User: The target is the bacterial UPF0235 protein DIU54_10785.

Target sequence: MADGIRPVDGGVRIDVRVTPRASRTAVEGVREGRLLVRVTAPPVDRAANDAVVEALADFFDTPRRHVRIVAGEKGRSKTIEITGLSADAAAARIARG

Starting minibinder: HNNEKNLSKGEKKAFRELKIIIALLEWLKMDILEALAKKGKEGAEEAAIKLVKLLIENAARAKKRGFDELYNKAMEILDDFIRRWKAAQ

The two are predicted to dock like this:
């Protein structure tokens, strides 16, 4: 299992590193045990956090309501929990790019 | 009580820009606290000094412009950082 991706009951937890105010939104693969996520939104008024949730829901093809930030709401290092997605499926999607 | 809704258009731009800077400093605080947890005070000290300096500078800018909400936020970030820094082993 890739570092920073771990199974939990009913889903997966993924450690991410977020770049807010980026030039484009992208999910860029794993570096140093964290999935790199770029969002254009600034880190104010929950805009960056909402953008991260939306980008990951789109990337993993999962309902937005299944994606939530469980740690790191006020920082670049976040832990995301996705219900209804297995750790193996998440790892396979990340490997596909 | 100065807040964003009572400001002129020019003041609203300045308020928003400073709000973004202070939010980025809050995110930097969390990066430094993570480094502190993993590498100790020695490994995080240079970044910690920079964060404190930037928070003081931007709190002063908020105070000078009468942006009390932003001053209070910058000081809250600073106070939280100092407490957690001092508590670390």
């Amino acid at each position: 299992m890739a570092d920073g991706i771990r199974p939990v009951d009913g889903g997966v937890r993924i450690d991410v590193r977020v770049t807010p105010r980026a030039s484009r939104t992208a999910v860029e693969g794993v570096r140093e045990g964290r999935l790199l996520v770029r969002v254009t939104a600034p880190p104010v008024d929950r805009a960056a956090n909402d953008a991260v949730v939306e980008a990951l829901a789109d990337f993993f093809d999962t309902p937005r309501r299944h994606v939530r930030i469980v740690a790191g709401e006020k920082g670049r290092s976040k832990t995301i929990e996705i219900t209804g997605l297995s750790a193996d499926a998440a790892a396979a999607r990340i490997a596909r790019g | 009580h100065n807040n964003e809704k009572n400001l002129s258009k020019g003041e609203k731009k300045a308020f928003r820009e400073l709000k973004i800077i202070i939010a980025l400093l809050e995110w930097l605080k969390m990066d430094i606290l993570e480094a502190l947890a993993k590498k100790g005070k020695e490994g995080a000290e240079e970044a910690a000094i920079k964060l404190v300096k930037l928070l003081i500078e931007n709190a002063a800018r908020a105070k000078k412009r009468g942006f009390d909400e932003l001053y209070n936020k910058a000081m809250e970030i600073l106070d939280d950082f100092i407490r957690r820094w001092k508590a670390a082993q």

Reply: All structures and binding effects discussed here are predicted, not measured.

User: What happens with valine in place of the binder's Ile20, arginine in place of Glu26 and alanine in place of Lys38?

Reply: On the target, Ile20 packs against Arg21 and Val44, Glu26 rests on Lys74, and Lys38 lies near the like-charged Arg34. The mutant underperforms in silico and has no reliable pose. Arginine may repel the target's Lys74, though any of the mutations could be responsible.

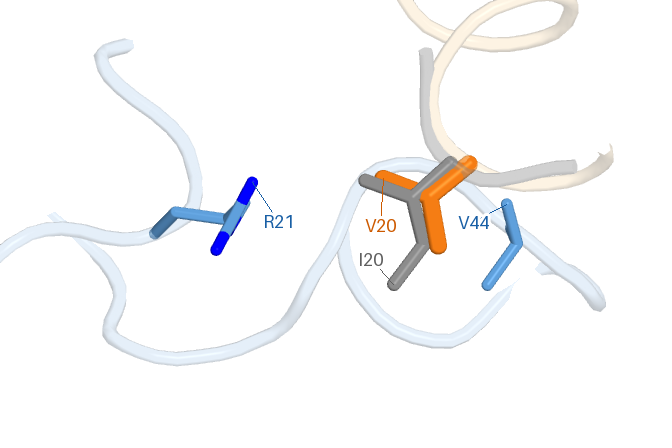
Valine in place of Ile20, overlaid on the earlier pose near target Arg21 and Val44, with old side chains gray, new ones orange and target residues blue. Only one of the repeated predictions is pictured each time, with dashes for its possible hydrogen bonds; the text counts only contacts that most of the models share.

User: And alanine in place of Arg16, aspartate in place of Ala23 and isoleucine in place of Met30?

Reply: Arg16 forms a salt bridge with the target's Asp45, while Ala23 and Met30 touch its Pro43 and Gly75. The predicted effect is negative, and the binder's placement becomes uncertain. Burying a charge against proline is one possible cost.

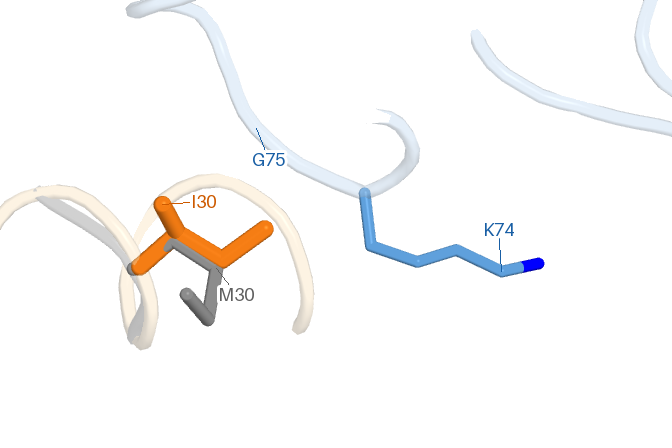
Isoleucine in place of Met30, overlaid on the earlier pose near target Lys74 and Gly75.

User: How about tryptophan in place of both Leu24 and Glu26, with serine in place of Glu34?

Reply: Leu24 meets the target's Pro43 and Glu26 its Lys74, while Glu34 pairs with its Arg34 and hydrogen-bonds to its Ser77. By the model, this mutant is less likely to bind. No dependable pose emerges; crowding or the missing charges might explain why.

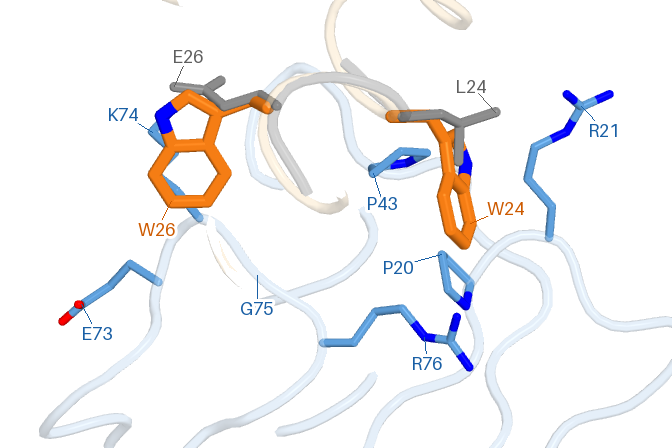
Tryptophans in place of Leu24 and Glu26, overlaid on the earlier pose near target Pro43 and Lys74.

User: What about glutamate in place of Lys50?

Reply: Lys50, in the binder's second helix, has no lasting target contact. The mutation is predicted to impair binding and leaves the pose unsettled, which the contacts do not explain.

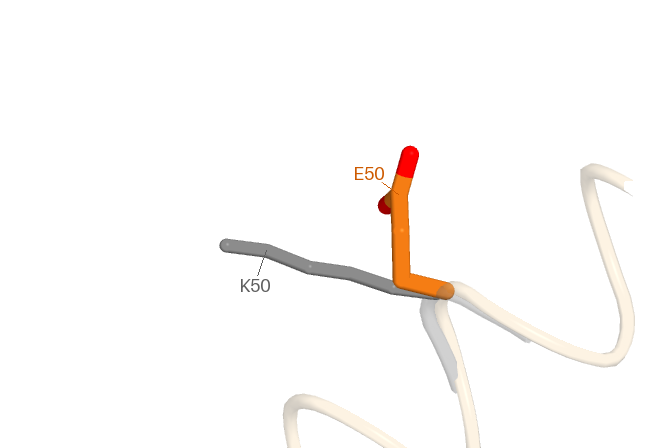
Glutamate in place of Lys50, overlaid on the earlier pose with no target residue nearby.

User: And methionine in place of Asp31?

Reply: Asp31 makes salt bridges to the target's Arg17 and Arg76. The mutant underperforms in silico, with no trustworthy pose. Uncharged methionine cannot make those bridges, suggesting that they help anchor the binder.

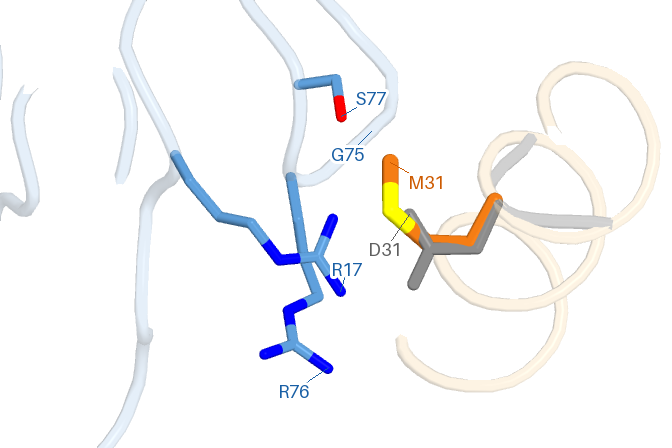
Methionine in place of Asp31, overlaid on the earlier pose near target Arg17 and Arg76.

User: What of tyrosine in place of Arg16, glutamine in place of Glu26 and glutamate in place of Ala60?

Reply: Arg16 pairs with the target's Asp45, Glu26 touches its Lys74, and Ala60 has no steady partner. The predicted effect is negative. The model cannot place this mutant confidently, and the mutations' separate effects are unknown.

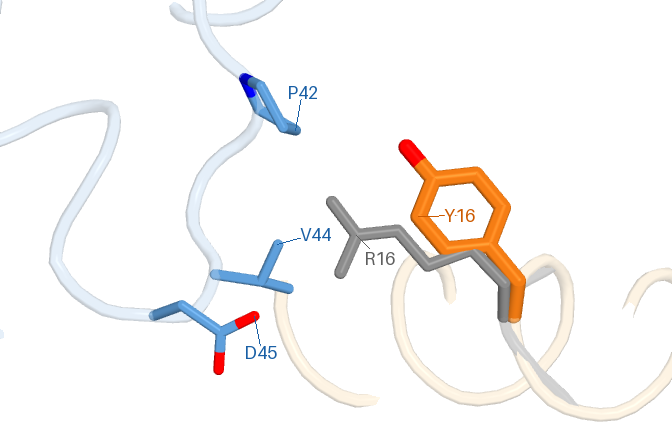
Tyrosine in place of Arg16, overlaid on the earlier pose near target Pro42, Val44 and Asp45.

User: And glutamate in place of Leu54?

Reply: Leu54, in the second helix, makes no regular target contact. This mutant outperforms the starting design in silico and becomes the working design. Glu54 makes none either, but the binder's Lys19 now packs against the target's Val44. The benefit is presumably indirect.

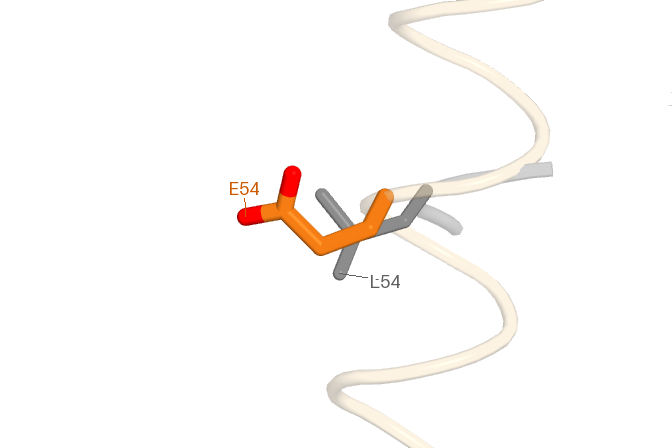
Glutamate in place of Leu54, with no target residue nearby.

User: How about tyrosine in place of both Arg16 and Leu24, with methionine in place of Glu26?

Reply: Arg16 bridges to the target's Asp45, Leu24 sits on its Pro43, and Glu26 only grazes its Lys74. The mutant is much less likely to bind, by the model, and lacks a credible pose. No one mutation can be singled out.

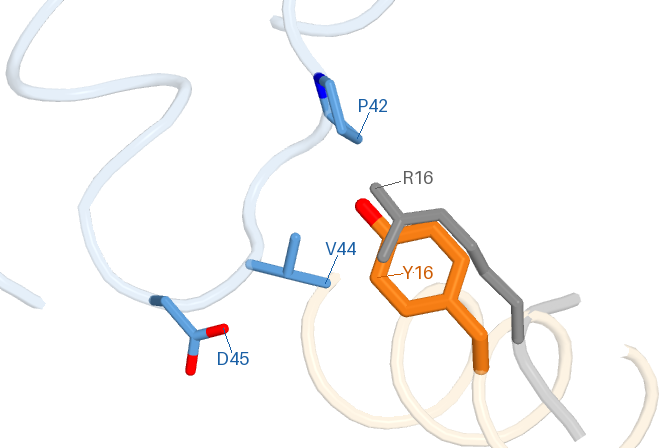
Tyrosine in place of Arg16, near target Pro42, Val44 and Asp45.

User: What about alanine in place of Phe15, tyrosine in place of Leu24 and aspartate in place of Leu28?

Reply: Only Leu24 has a steady target contact, with Pro43. Together these are predicted to improve binding, and all join the working design. Tyr24 spreads across the target's Pro20, Arg21 and Pro43, Asp28 forms a salt bridge with its Arg76, and Ala15 has no partner. The binder's Lys19 and Ile20 lose their packing on the target's Val44 and Pro42, respectively. Aromatic rings suit proline and acids suit arginine, so either may help.

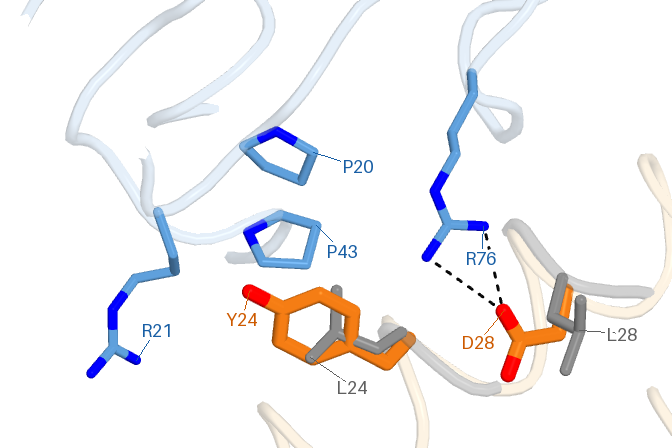
Tyrosine in place of Leu24 and aspartate in place of Leu28, near target Pro20, Arg21, Pro43 and Arg76.

User: And glutamine in place of Glu34?

Reply: The binder's Glu34 is paired with the target's Arg34. The predicted effect is negative. Gln34 hydrogen-bonds to the target's Ser77 instead, apparently a poor trade for the salt bridge.

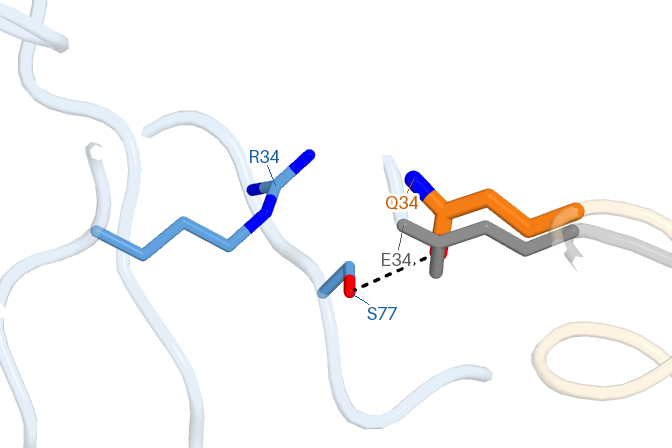
Glutamine in place of Glu34, near target Arg34 and Ser77.

User: What does aspartate in place of Glu26 do?

Reply: Glu26 lies against the target's Lys74. The mutant underperforms in silico. Asp26 keeps the charge but hardly reaches that lysine, so length probably matters here.

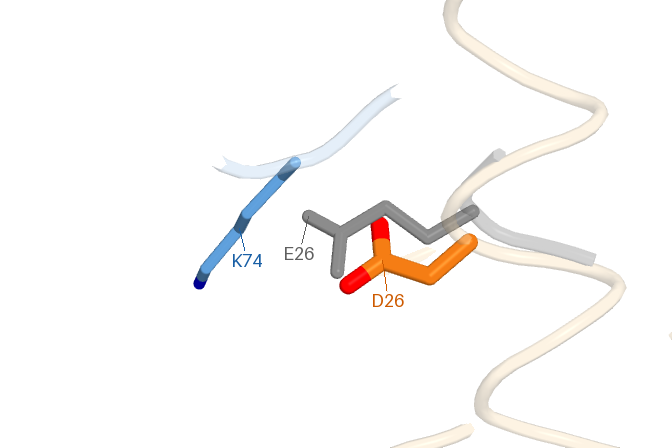
Aspartate in place of Glu26, near target Lys74.

User: And tryptophan in place of Tyr24?

Reply: Tyr24 covers the target's Pro20, Arg21 and Pro43. The mutation is predicted to impair binding severely. Trp24 keeps those contacts and adds the target's Pro42, which the binder's Ile20 also reaches, while its Asp31 packs on the target's Arg76. However, the binder's Trp27 loses the target's Pro20, so the larger ring may disturb its neighbor's fit.

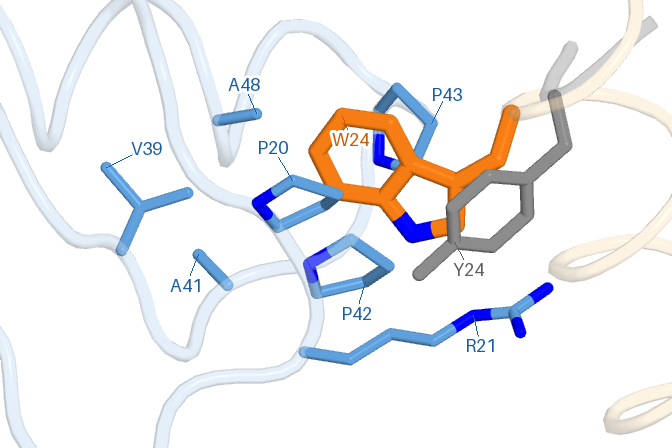
Tryptophan in place of Tyr24, near target Pro20, Arg21, Pro42 and Pro43.

User: How about phenylalanine in place of Ile20?

Reply: Ile20 rests on the target's Val44. The predicted effect is strongly negative. Phe20 touches the target's Arg21 and Pro42 as well, but wider contact need not mean better fit: the ring may be too bulky beside this loop.

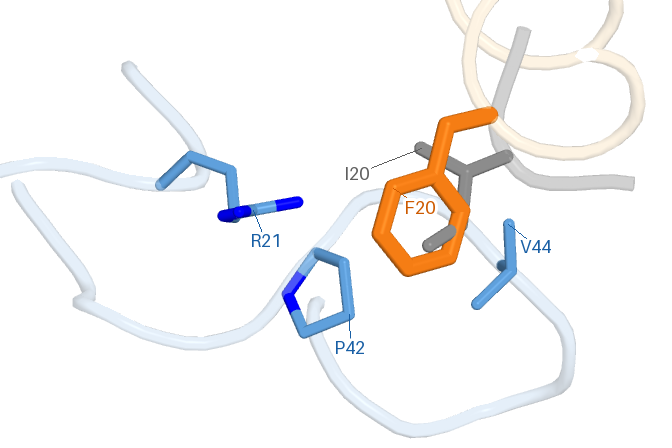
Phenylalanine in place of Ile20, near target Arg21, Pro42 and Val44.

User: And glycine in place of Ala23?

Reply: Ala23 packs against the target's Pro43. By the model, the mutant is more likely to bind, and it becomes the working design. Gly23 only brushes that proline, but the binder's Lys19 and Ile20 regain the target's Val44 and Pro42. Glycine usually destabilizes helices, yet removing the methyl group may let this one settle closer.

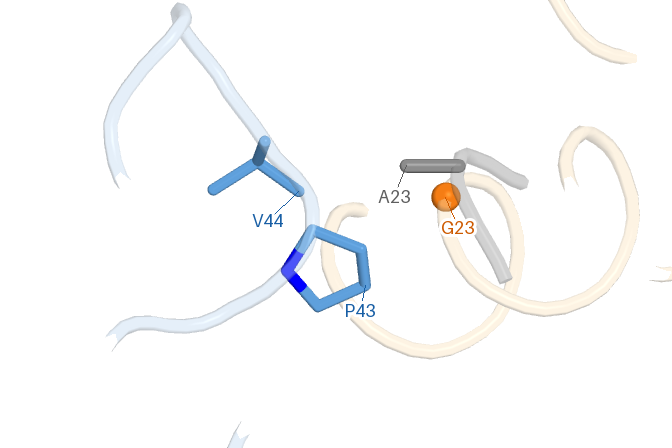
Glycine in place of Ala23, near target Pro43 and Val44.

User: What of tyrosine in place of Arg16, with glutamate in place of Asp80?

Reply: Arg16 now just skims the target's Pro42 and Val44, and Asp80, in the third helix, has no steady partner. The mutant outperforms the working design in silico, so both mutations carry forward. Tyr16 is equally peripheral, Glu80 has no partner, and the binder's Lys38 approaches the target's like-charged Arg34. These contacts do not explain the gain. Earlier Tyr16 mutants fared worse, but they also replaced Glu26 and gave up a salt bridge that Arg16 then made.

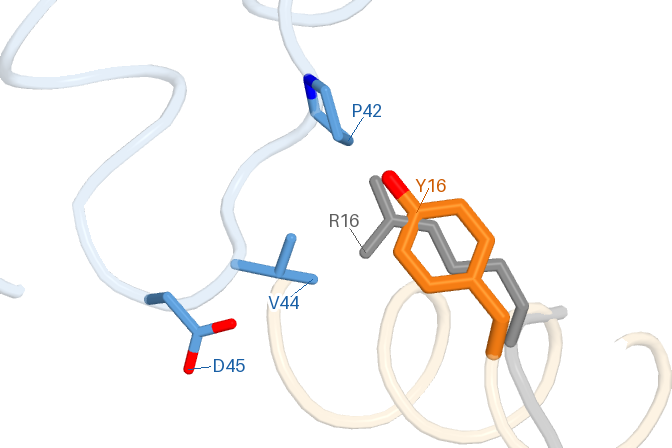
Tyrosine in place of Arg16, near target Pro42, Val44 and Asp45.

User: And methionine in place of Glu26, lysine in place of Ala35 and glutamate in place of Lys50?

Reply: Glu26 contacts the target's Lys74; the others have no lasting target contact. The mutant is far less likely to bind, by the model, and has no convincing pose. Every mutant replacing Glu26 or Lys50 has fared worse, so either loss could contribute.

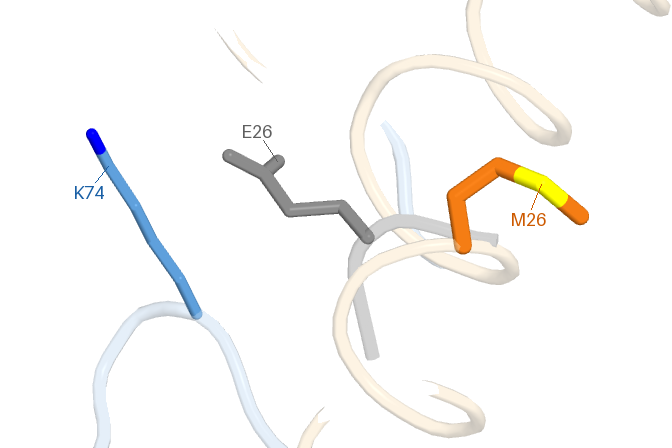
Methionine in place of Glu26, overlaid on the earlier pose near target Lys74.

User: Which design is best overall?

Reply: The working design, which carries Ala15, Tyr16, Gly23, Tyr24, Asp28, Glu54 and Glu80. It far outperforms the starting design in silico, with a confidently predicted interface.

Final sequence: HNNEKNLSKGEKKAAYELKIIIGYLEWDKMDILEALAKKGKEGAEEAAIKLVKELIENAARAKKRGFDELYNKAMEILDEFIRRWKAAQ

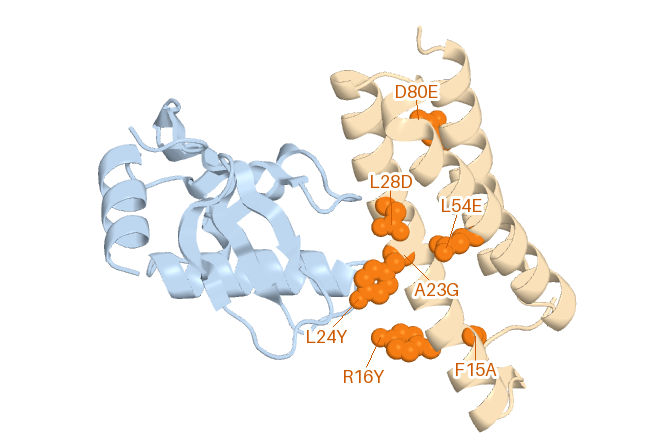
The final complex, with the target pale blue, the binder pale orange and side chains that differ from the start as orange spheres.

User: What does this target want from a binder?

Reply: The predictions favor a first helix that combines snug packing with acidic side chains. Its Trp27, never mutated, lies centrally between the target's Pro20, Pro43 and the stretch from Lys74 to Lys78, with the binder's Met30 against the target's Gly75. Facing the target's proline-bearing loops, the model prefers isoleucine at binder position 20, glycine at 23 and tyrosine at 24.

The binder's Asp28, Asp31 and Glu34 pair with the target's Arg76, Arg17 and Arg34, its Glu26 reaches the target's Lys74, and its Lys19 pairs with the target's Asp45. Away from the interface, Lys50 and Glu54 are favored, for unclear reasons.

The predictions argue against neutralizing the binder's Asp31 or Glu34, shortening its Glu26, or putting phenylalanine at 20 or tryptophan at 24, even though those bulkier rings touch more of the target.